Engineer: The target is a DUF739 domain-containing protein, with this sequence: MNYDYTNLKLLIKTRYSTFEKFADALEIGRSTLSLKLNNNAEWSQAEMSRAMKLLGISETEIDKYFFCH

The starting binder is a nanobody, numbered sequentially along its chain: QVQLVESGGGLVQPGGSLRLSCVDSRSISRGYTWNWYRQAPGKERELVAALLPNGEENYADSVKGRFTISRDNAKNTVYLQMRDLKPEDTAVYYCNLWDPETARETPWGQGTQVTVSS

Predicted complex (target, then binder):
Amino acid sequence: MNYDYTNLKLLIKTRYSTFEKFADALEIGRSTLSLKLNNNAEWSQAEMSRAMKLLGISETEIDKYFFCH
Amino acid sequence: QVQLVESGGGLVQPGGSLRLSCVDSRSISRGYTWNWYRQAPGKERELVAALLPNGEENYADSVKGRFTISRDNAKNTVYLQMRDLKPEDTAVYYCNLWDPETARETPWGQGTQVTVSS
């Protein structure tokens, strides 16, 4: 199932300025992040949890950012 | 203690303009990102615009080209200038701050209501 990452992308840009800086903070490659944001790779539970902590996303917001259609 | 106060909402016709204000009366926002969010009835709160400490502006696609975020440092105030307003812009608008060092946002205030209707 493909997810709409529009909200997540905006938040990343807002809080880290570039996807490169966020990928660095998340400890993954920029291309890996691009694949995830374009629905060409999945998020692991560990990656999603780390992303939520880095971006200040609460568990009540997880659907808005990671599971939006 | 953070004291952010939103104001400037109101009732406008489609195509109209409003300028929202967010005042940091304690002057504690140095180094923080300013955010504007909105929440329409029955919908989740969404990020609308942000102003980063380096002056970078980011906008949701739904408002890009119509909304402008700006700051007046002498007044400790951030504005959201809204132009070409549409019924789908109807919402309560909130401002808050995000601290990049702690990865935390300030609590939500009461917000200011914007209603776009003929």

Analyst: All structures and outcomes here are computed predictions, untested by experiment.

Engineer: I'm thinking about Leu52 to Tyr in the binder's CDR2. Worth it?

Analyst: Probably not; binding is predicted to fall. Leu52 rests against target Thr14 and Ser17, while the Tyr variant has no reliable placement on the target. The rigid ring may fit that spot poorly.

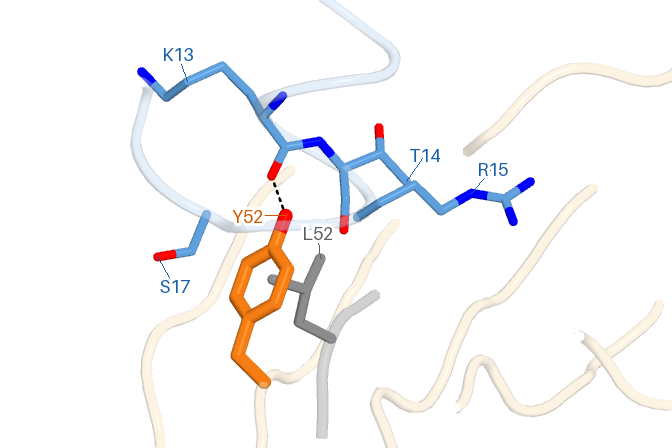
Leu52 to Tyr near target Thr14 and Ser17, with the old side chain gray, the new one orange and target residues blue. Each close-up shows one of several predicted models, with close polar atoms joined by dashes; some don't hold up in repeat predictions, and the text doesn't count them.

Engineer: Would swapping the running best for an Ala103 to Leu variant, in CDR3, improve our hit?

Analyst: Yes, a predicted improvement. Ala103 only grazes target Lys53, Leu54 and Gly56. Leu reaches far enough to pack on Leu54, in a target helix, probably burying more hydrophobic surface. This becomes the running best.

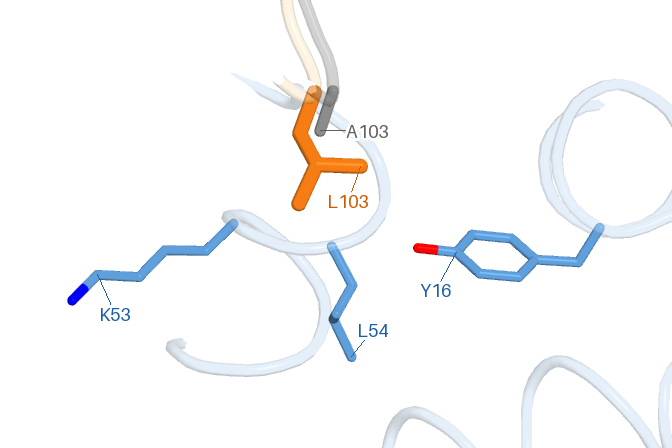
Ala103 to Leu beside target Tyr16, Lys53 and Leu54.

Engineer: Could Ala50 to Tyr, in CDR2, cost the binder some of its grip?

Analyst: Yes, the predicted grip loosens sharply. Ala50's methyl group sits against target Thr14, and with Tyr no dependable complex emerges. There is probably too little room for a ring, so Ala stays.

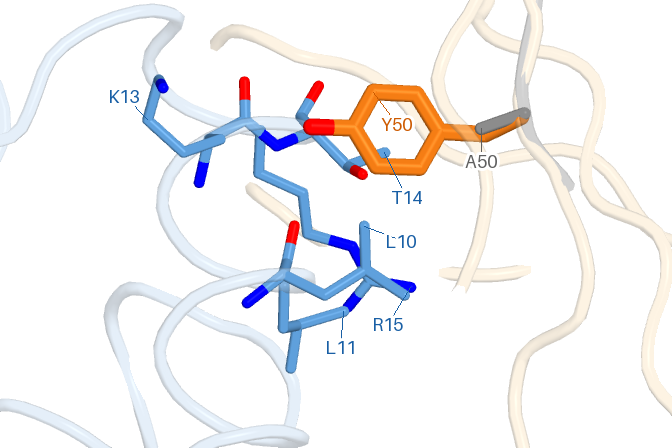
Ala50 to Tyr, laid onto the earlier design's pose, near target Leu10, Thr14 and Arg15.

Engineer: Judge Leu52 to Arg, Asn58 to Gln and Leu103 to Ile together: does binding drop?

Analyst: No, predicted binding climbs, and all three carry forward. Where Leu52 only packed on target Thr14, Arg donates hydrogen bonds to the backbone of Thr14 and Arg15. In CDR2, Gln58 turns a glancing contact into packing on target Lys13. Ile103 loses the snug contact with target Leu54, and binder Glu105 now lies near the like-charged target Glu61. The new hydrogen bonds plausibly outweigh those costs, but this step isolates no single mutation.

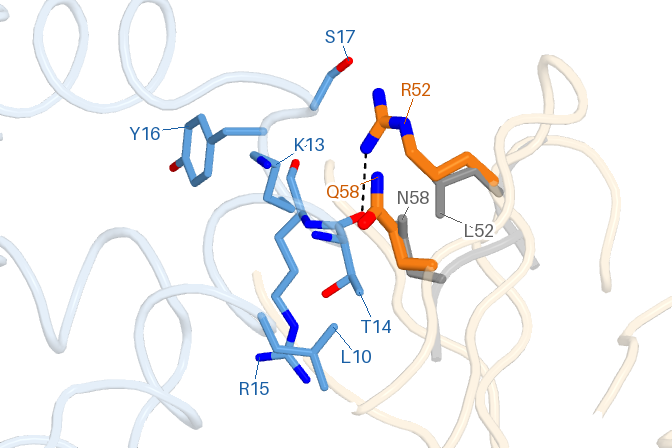
Leu52 to Arg and Asn58 to Gln near target Lys13, Thr14, Arg15 and Ser17.

Engineer: Is binding lower or higher after Ala50 to Thr?

Analyst: Much lower, by prediction. The running best holds Ala50 against target Thr14, whereas the Thr variant finds no convincing pose. Even a small branched side chain seems hard to accommodate.

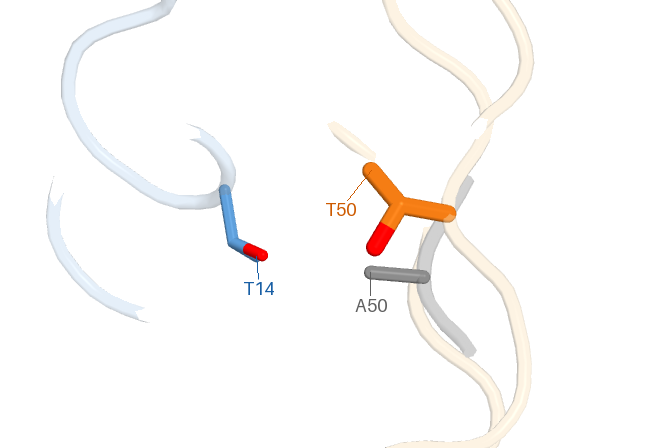
Ala50 to Thr beside target Thr14.

Engineer: Following Ile103 to Thr and Glu105 to Tyr, both in CDR3, how does the binder compare with the running best?

Analyst: It is predicted to bind worse. Thr103 improves on Ile's faint contacts, packing on target Leu54 and hydrogen bonding to the Lys53 backbone. Tyr105 packs on target Arg15 and Gly56 and hydrogen bonds to Arg15 and the Leu55 backbone. Binder Asn35 also bonds to Arg15. But Glu105's salt bridge to that arginine is gone, and the added contacts may not replace a charge pair.

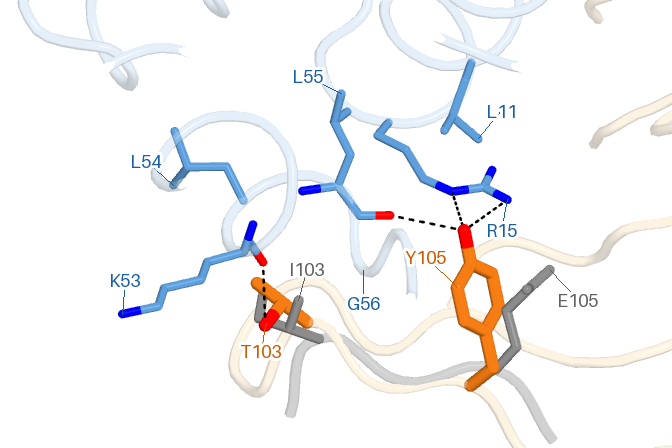
Glu105 to Tyr and Ile103 to Thr near target Arg15, Lys53, Leu54 and Leu55.

Engineer: I'm considering Tyr32 to Lys, in CDR1, with Gln58 back to Asn. Worth it?

Analyst: Probably, yes. A gain in binding is predicted, and both join the running best. Neither residue at 32 makes a lasting contact. Gln58 packed on target Lys13, while the shorter Asn packs on both Lys13 and Thr14. Binder Glu105 also no longer sits near target Glu61. Either shift could help, and the credit can't be divided between the mutations.

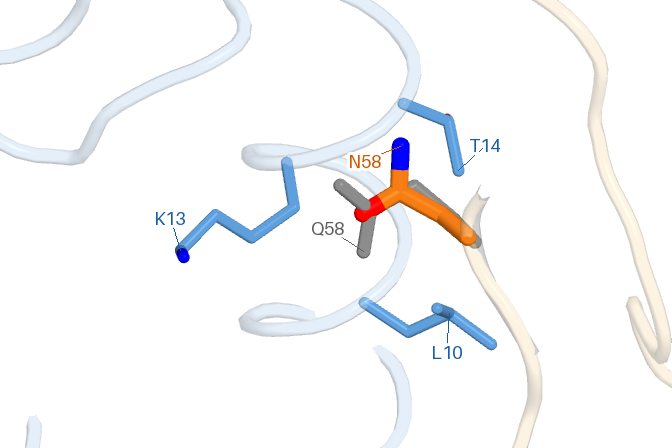
Gln58 to Asn beside target Leu10, Lys13 and Thr14.

Engineer: Would a variant with Arg52 to Glu and, in CDR3, Trp98 to Asp improve on the running best?

Analyst: No, a large predicted setback, with no trustworthy pose. Arg52 bonded to the target backbone and packed on Ser17, and Trp98 covered target Arg15, Leu55 and Gly56. Glu cannot donate those hydrogen bonds and Asp lacks the broad ring, so either loss could be responsible.

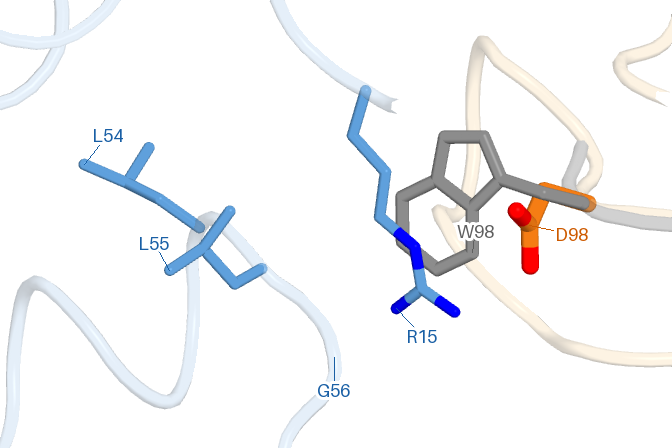
Trp98 to Asp, laid onto the earlier design's pose, near target Arg15, Leu55 and Gly56.

Engineer: Could Arg52 to Leu with Ile103 to Ala weaken the hold on the target?

Analyst: Yes, the modelled hold weakens greatly. Leu52 packs on target Thr14 but makes no backbone hydrogen bonds. Binder Glu56 also loses its bond to target Ser17, and binder Asn58 comes off target Lys13 and Thr14. Position 103 barely reaches the target before or after, so I suspect the larger cost lies in CDR2.

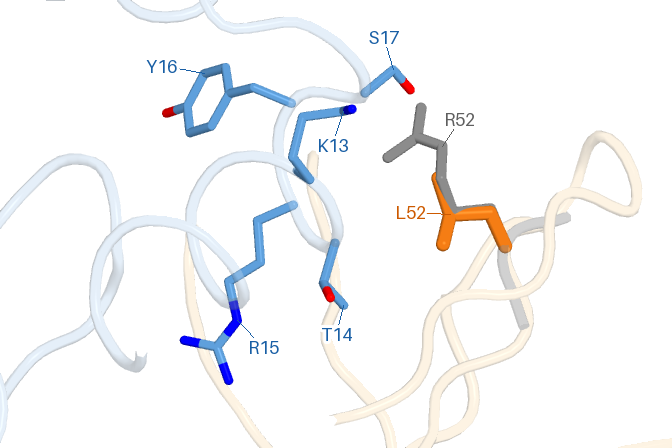
Arg52 to Leu near target Thr14, Arg15 and Ser17.

Engineer: Take Asn54 to Asp, in CDR2, with Ile103 to Leu. Does binding drop?

Analyst: No, it is expected to climb, making this the running best. Binder position 54 has no steady contact either way. Leu103 packs on target Leu54, which Ile only brushed, though binder Leu47 loses its packing on target Thr14. Leu's shape may give it better reach, as it did over Ala, but Asp could also contribute.

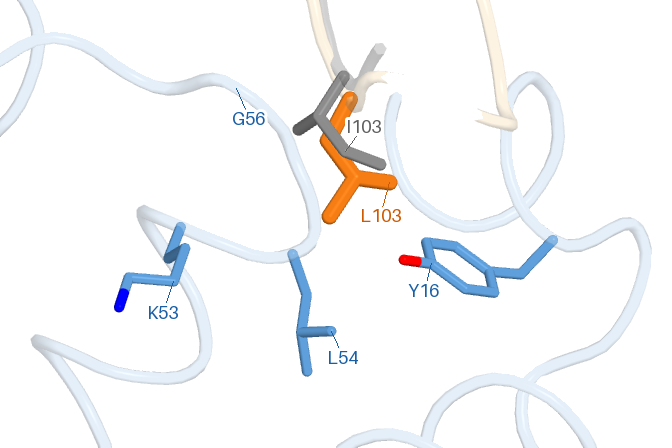
Ile103 to Leu near target Lys53, Leu54 and Gly56.

Engineer: Does Ala50 to Glu leave binding lower or higher?

Analyst: Far lower in the prediction, with no credible docked arrangement. Glu puts bulk and charge where a methyl group met target Thr14. Together with Tyr and Thr, it suggests a tight space.

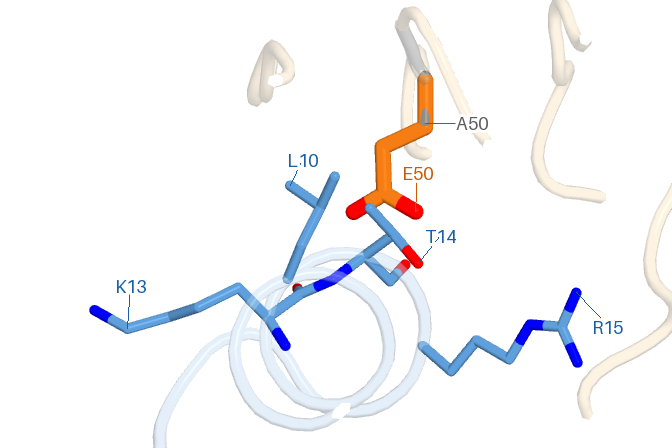
Ala50 to Glu, laid onto the earlier design's pose, near target Lys13, Thr14 and Arg15.

Engineer: After Arg52 to Leu and Leu103 to Val, how does the binder compare with the running best?

Analyst: It is predicted to bind much worse. Leu52 gives up the backbone bonds and scarcely meets target Thr14, while the shorter Val103 only skims target Leu54. Binder Ala50 comes off Thr14, and binder Glu56 off target Ser17. Binder Glu44 gains packing on target Lys64, but binder Glu105 again nears target Glu61. Both mutated sites lose contact, so both may share the blame.

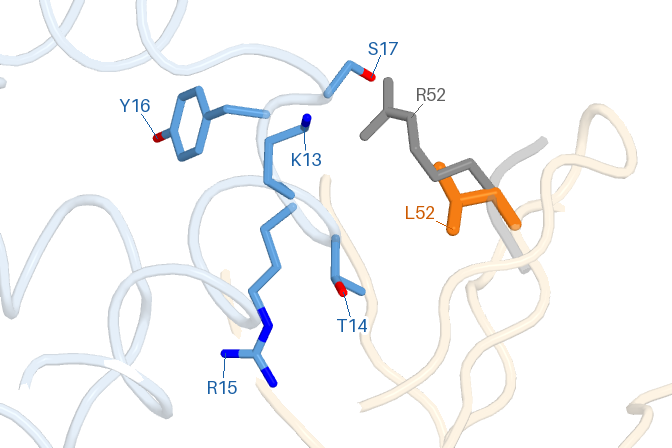
Arg52 to Leu beside target Lys13, Thr14, Arg15 and Ser17.

Engineer: What about Arg52 to Ser with Glu105 to Lys? Worth it?

Analyst: Probably not; a fall in binding is predicted. Ser52 keeps none of Arg's contacts. Lys105 trades the salt bridge with target Arg15 for one with Glu61, plus a hydrogen bond to the target's Gly56 backbone. Binder Leu47 regains target Thr14. Those gains apparently fail to cover the losses around Arg15.

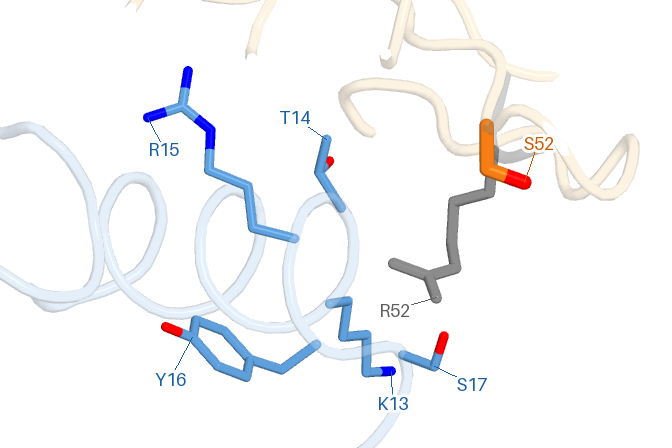
Arg52 to Ser near target Thr14, Arg15 and Ser17.

Engineer: Would swapping in Tyr59 to Leu, in CDR2, improve our hit?

Analyst: No, it's predicted to be a lateral change. Both side chains only brush target Leu10, so little seems to depend on the ring. The running best keeps Tyr.

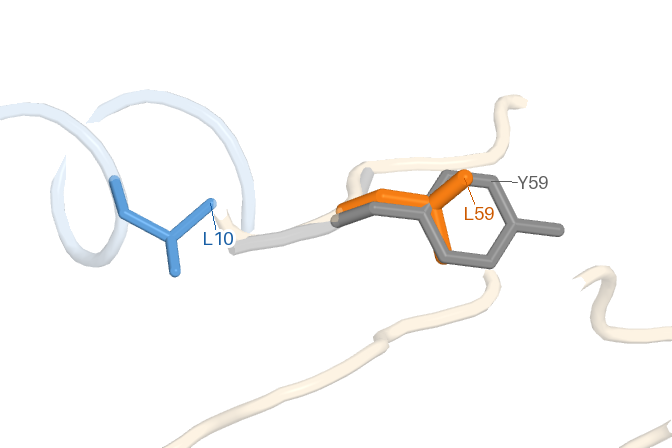
Tyr59 to Leu near target Leu10.

Engineer: Could Ala50 to Thr with Arg52 to Gln cost some grip?

Analyst: Yes, the computed grip loosens a great deal. Thr50 keeps the packing on target Thr14 and adds a hydrogen bond to it. Gln52 bonds to target Ser17 and the backbone of Lys13 and Thr14, but no longer to Arg15. Meanwhile binder Glu56 leaves Ser17, and binder Asn58 leaves Lys13. The new bonds may come at the expense of CDR2's overall fit, and Thr50 already fared badly alone.

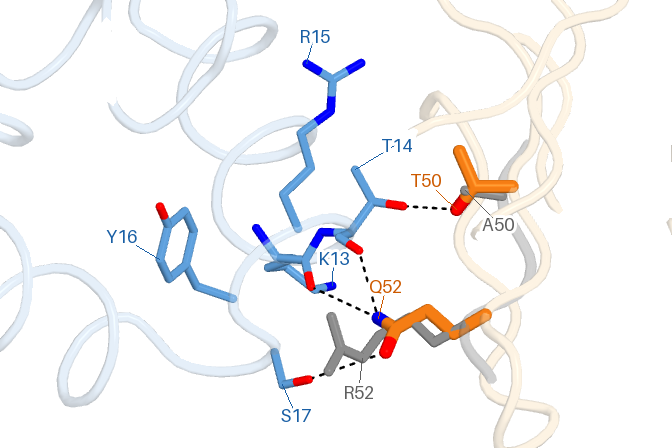
Arg52 to Gln and Ala50 to Thr near target Lys13, Thr14 and Ser17.

Engineer: Judge Arg52 to Gly plus Asn58 to Gly: does binding drop?

Analyst: Yes, predicted binding drops steeply. Without side chains, these positions lose the backbone bonds and the packing around target Lys13, Thr14 and Ser17. Binder Thr33 picks up target Thr14 and Arg15, but the framework lets go: Tyr37 loses its hydrogen bond to target Arg15, Arg45 its backbone bond to target Lys64, and Leu47 its packing on target Leu10. CDR2 probably helps seat the whole binder.

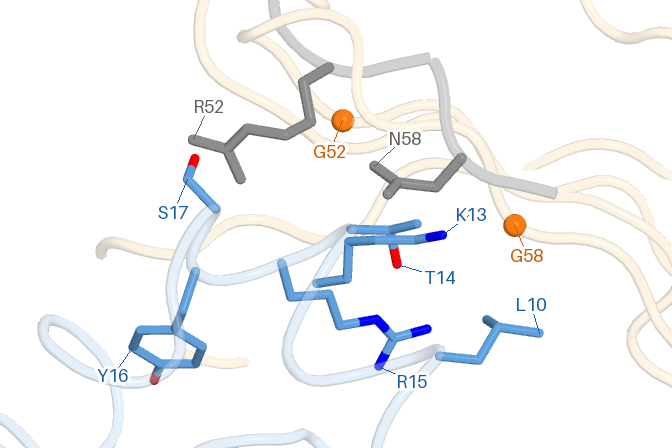
Arg52 to Gly and Asn58 to Gly near target Leu10, Lys13, Thr14 and Ser17.

Engineer: Is binding lower or higher with Trp98 to Glu and Glu105 to Asp?

Analyst: It is predicted to be much lower, and the binder docks differently. Both original residues engaged target Arg15. Now both acids form salt bridges with target Lys13, with Glu98 against target Phe19 and Asp105 against target Thr18. Removing the ring and shortening the acid probably undoes the hold on Arg15.

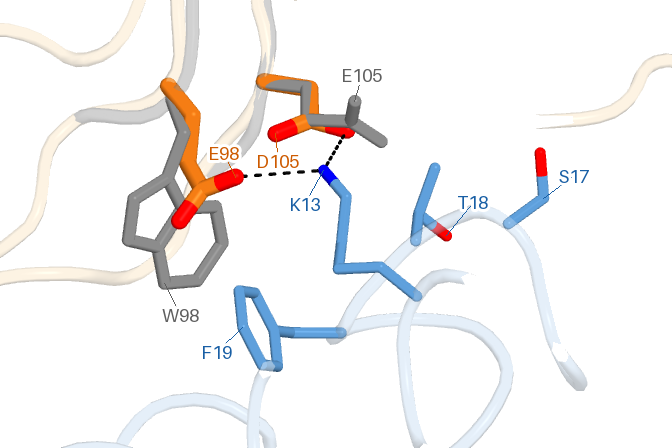
Trp98 to Glu and Glu105 to Asp, with the old binder laid onto the new pose, near target Lys13, Thr18 and Phe19.

Engineer: Following Ala50 to Thr, Arg52 to Phe and Tyr59 to Val, how does the binder compare?

Analyst: It is expected to bind far worse, and its placement is unresolved. Ala50 and Arg52 both sat on target Thr14, while Tyr59 was peripheral. Thr50 was costly alone, and Phe cannot make Arg's hydrogen bonds, so the result says little about Val59.

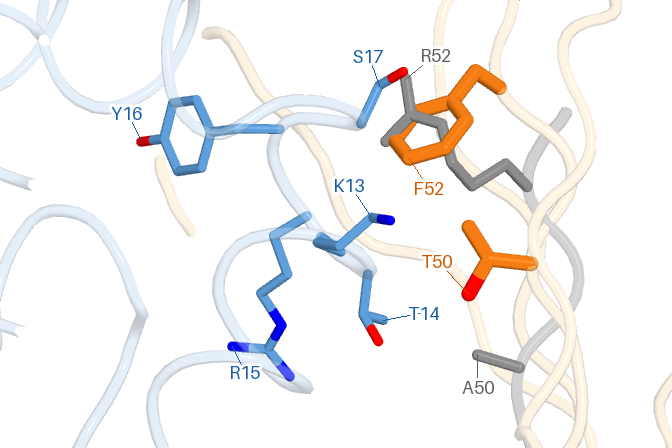
Arg52 to Phe and Ala50 to Thr near target Thr14, Arg15 and Ser17.

Engineer: I'm thinking about Thr33 to Phe, in CDR1, with Tyr59 to Phe. Worth it?

Analyst: Probably not; binding is predicted to fall sharply. Thr33 only grazed target Thr14, whereas Phe packs on Thr14 and Arg15. However, binder Arg52 stops packing on target Thr14 and Ser17, binder Glu56 stops packing on Ser17, and binder Glu105 approaches target Glu61. Position 59 still just brushes target Leu10. The ring at 33 may crowd CDR2, though it isn't tested alone.

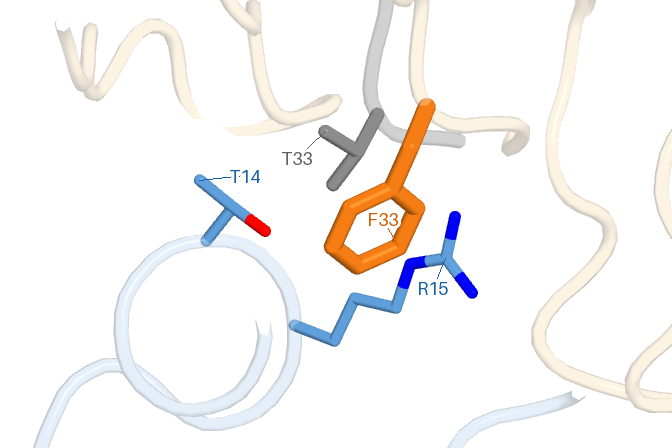
Thr33 to Phe beside target Thr14 and Arg15.

Engineer: Which design is best overall?

Analyst: The running best from the Asn54 to Asp and Ile103 to Leu step. Relative to the start, it carries Tyr32 to Lys, Leu52 to Arg, Asn54 to Asp and Ala103 to Leu. It is predicted to bind far better, with a confidently modelled interface. Its sequence is: QVQLVESGGGLVQPGGSLRLSCVDSRSISRGKTWNWYRQAPGKERELVAALRPDGEENYADSVKGRFTISRDNAKNTVYLQMRDLKPEDTAVYYCNLWDPETLRETPWGQGTQVTVSS

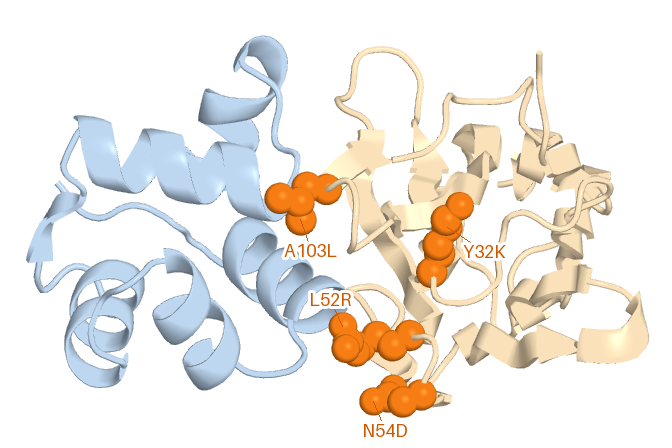
The final complex, with the target pale blue, the binder pale orange and side chains that differ from the start as orange spheres.

Engineer: So what does this target want from a binder?

Analyst: The predictions favor a close fit around its helical Thr14 and Arg15. In CDR2, that means a small Ala50 against Thr14 and a long hydrogen bond donor, Arg52, reaching the target backbone. Beside them, the binder's polar Asn58 packs on target Lys13 and Thr14, and its Glu56 bonds to target Ser17.

Target Arg15 is best met by the binder's aromatic Trp98, acidic Glu105 and hydrogen-bonding Tyr37. Hydrophobic Leu103 suits target Leu54, while framework Leu47 and Arg45 hold target Leu10 and Lys64. Binder position 59 tolerates Leu, and the contacts don't explain any benefit from Lys32 or Asp54.

The predictions argue against enlarging Ala50 and, less firmly, against a ring at 33. Every variant replacing Arg52, Trp98 or Glu105 also fares worse, though always alongside other mutations. Above all, they disfavor adding local contacts at the expense of the network around target Thr14, Arg15 and Ser17.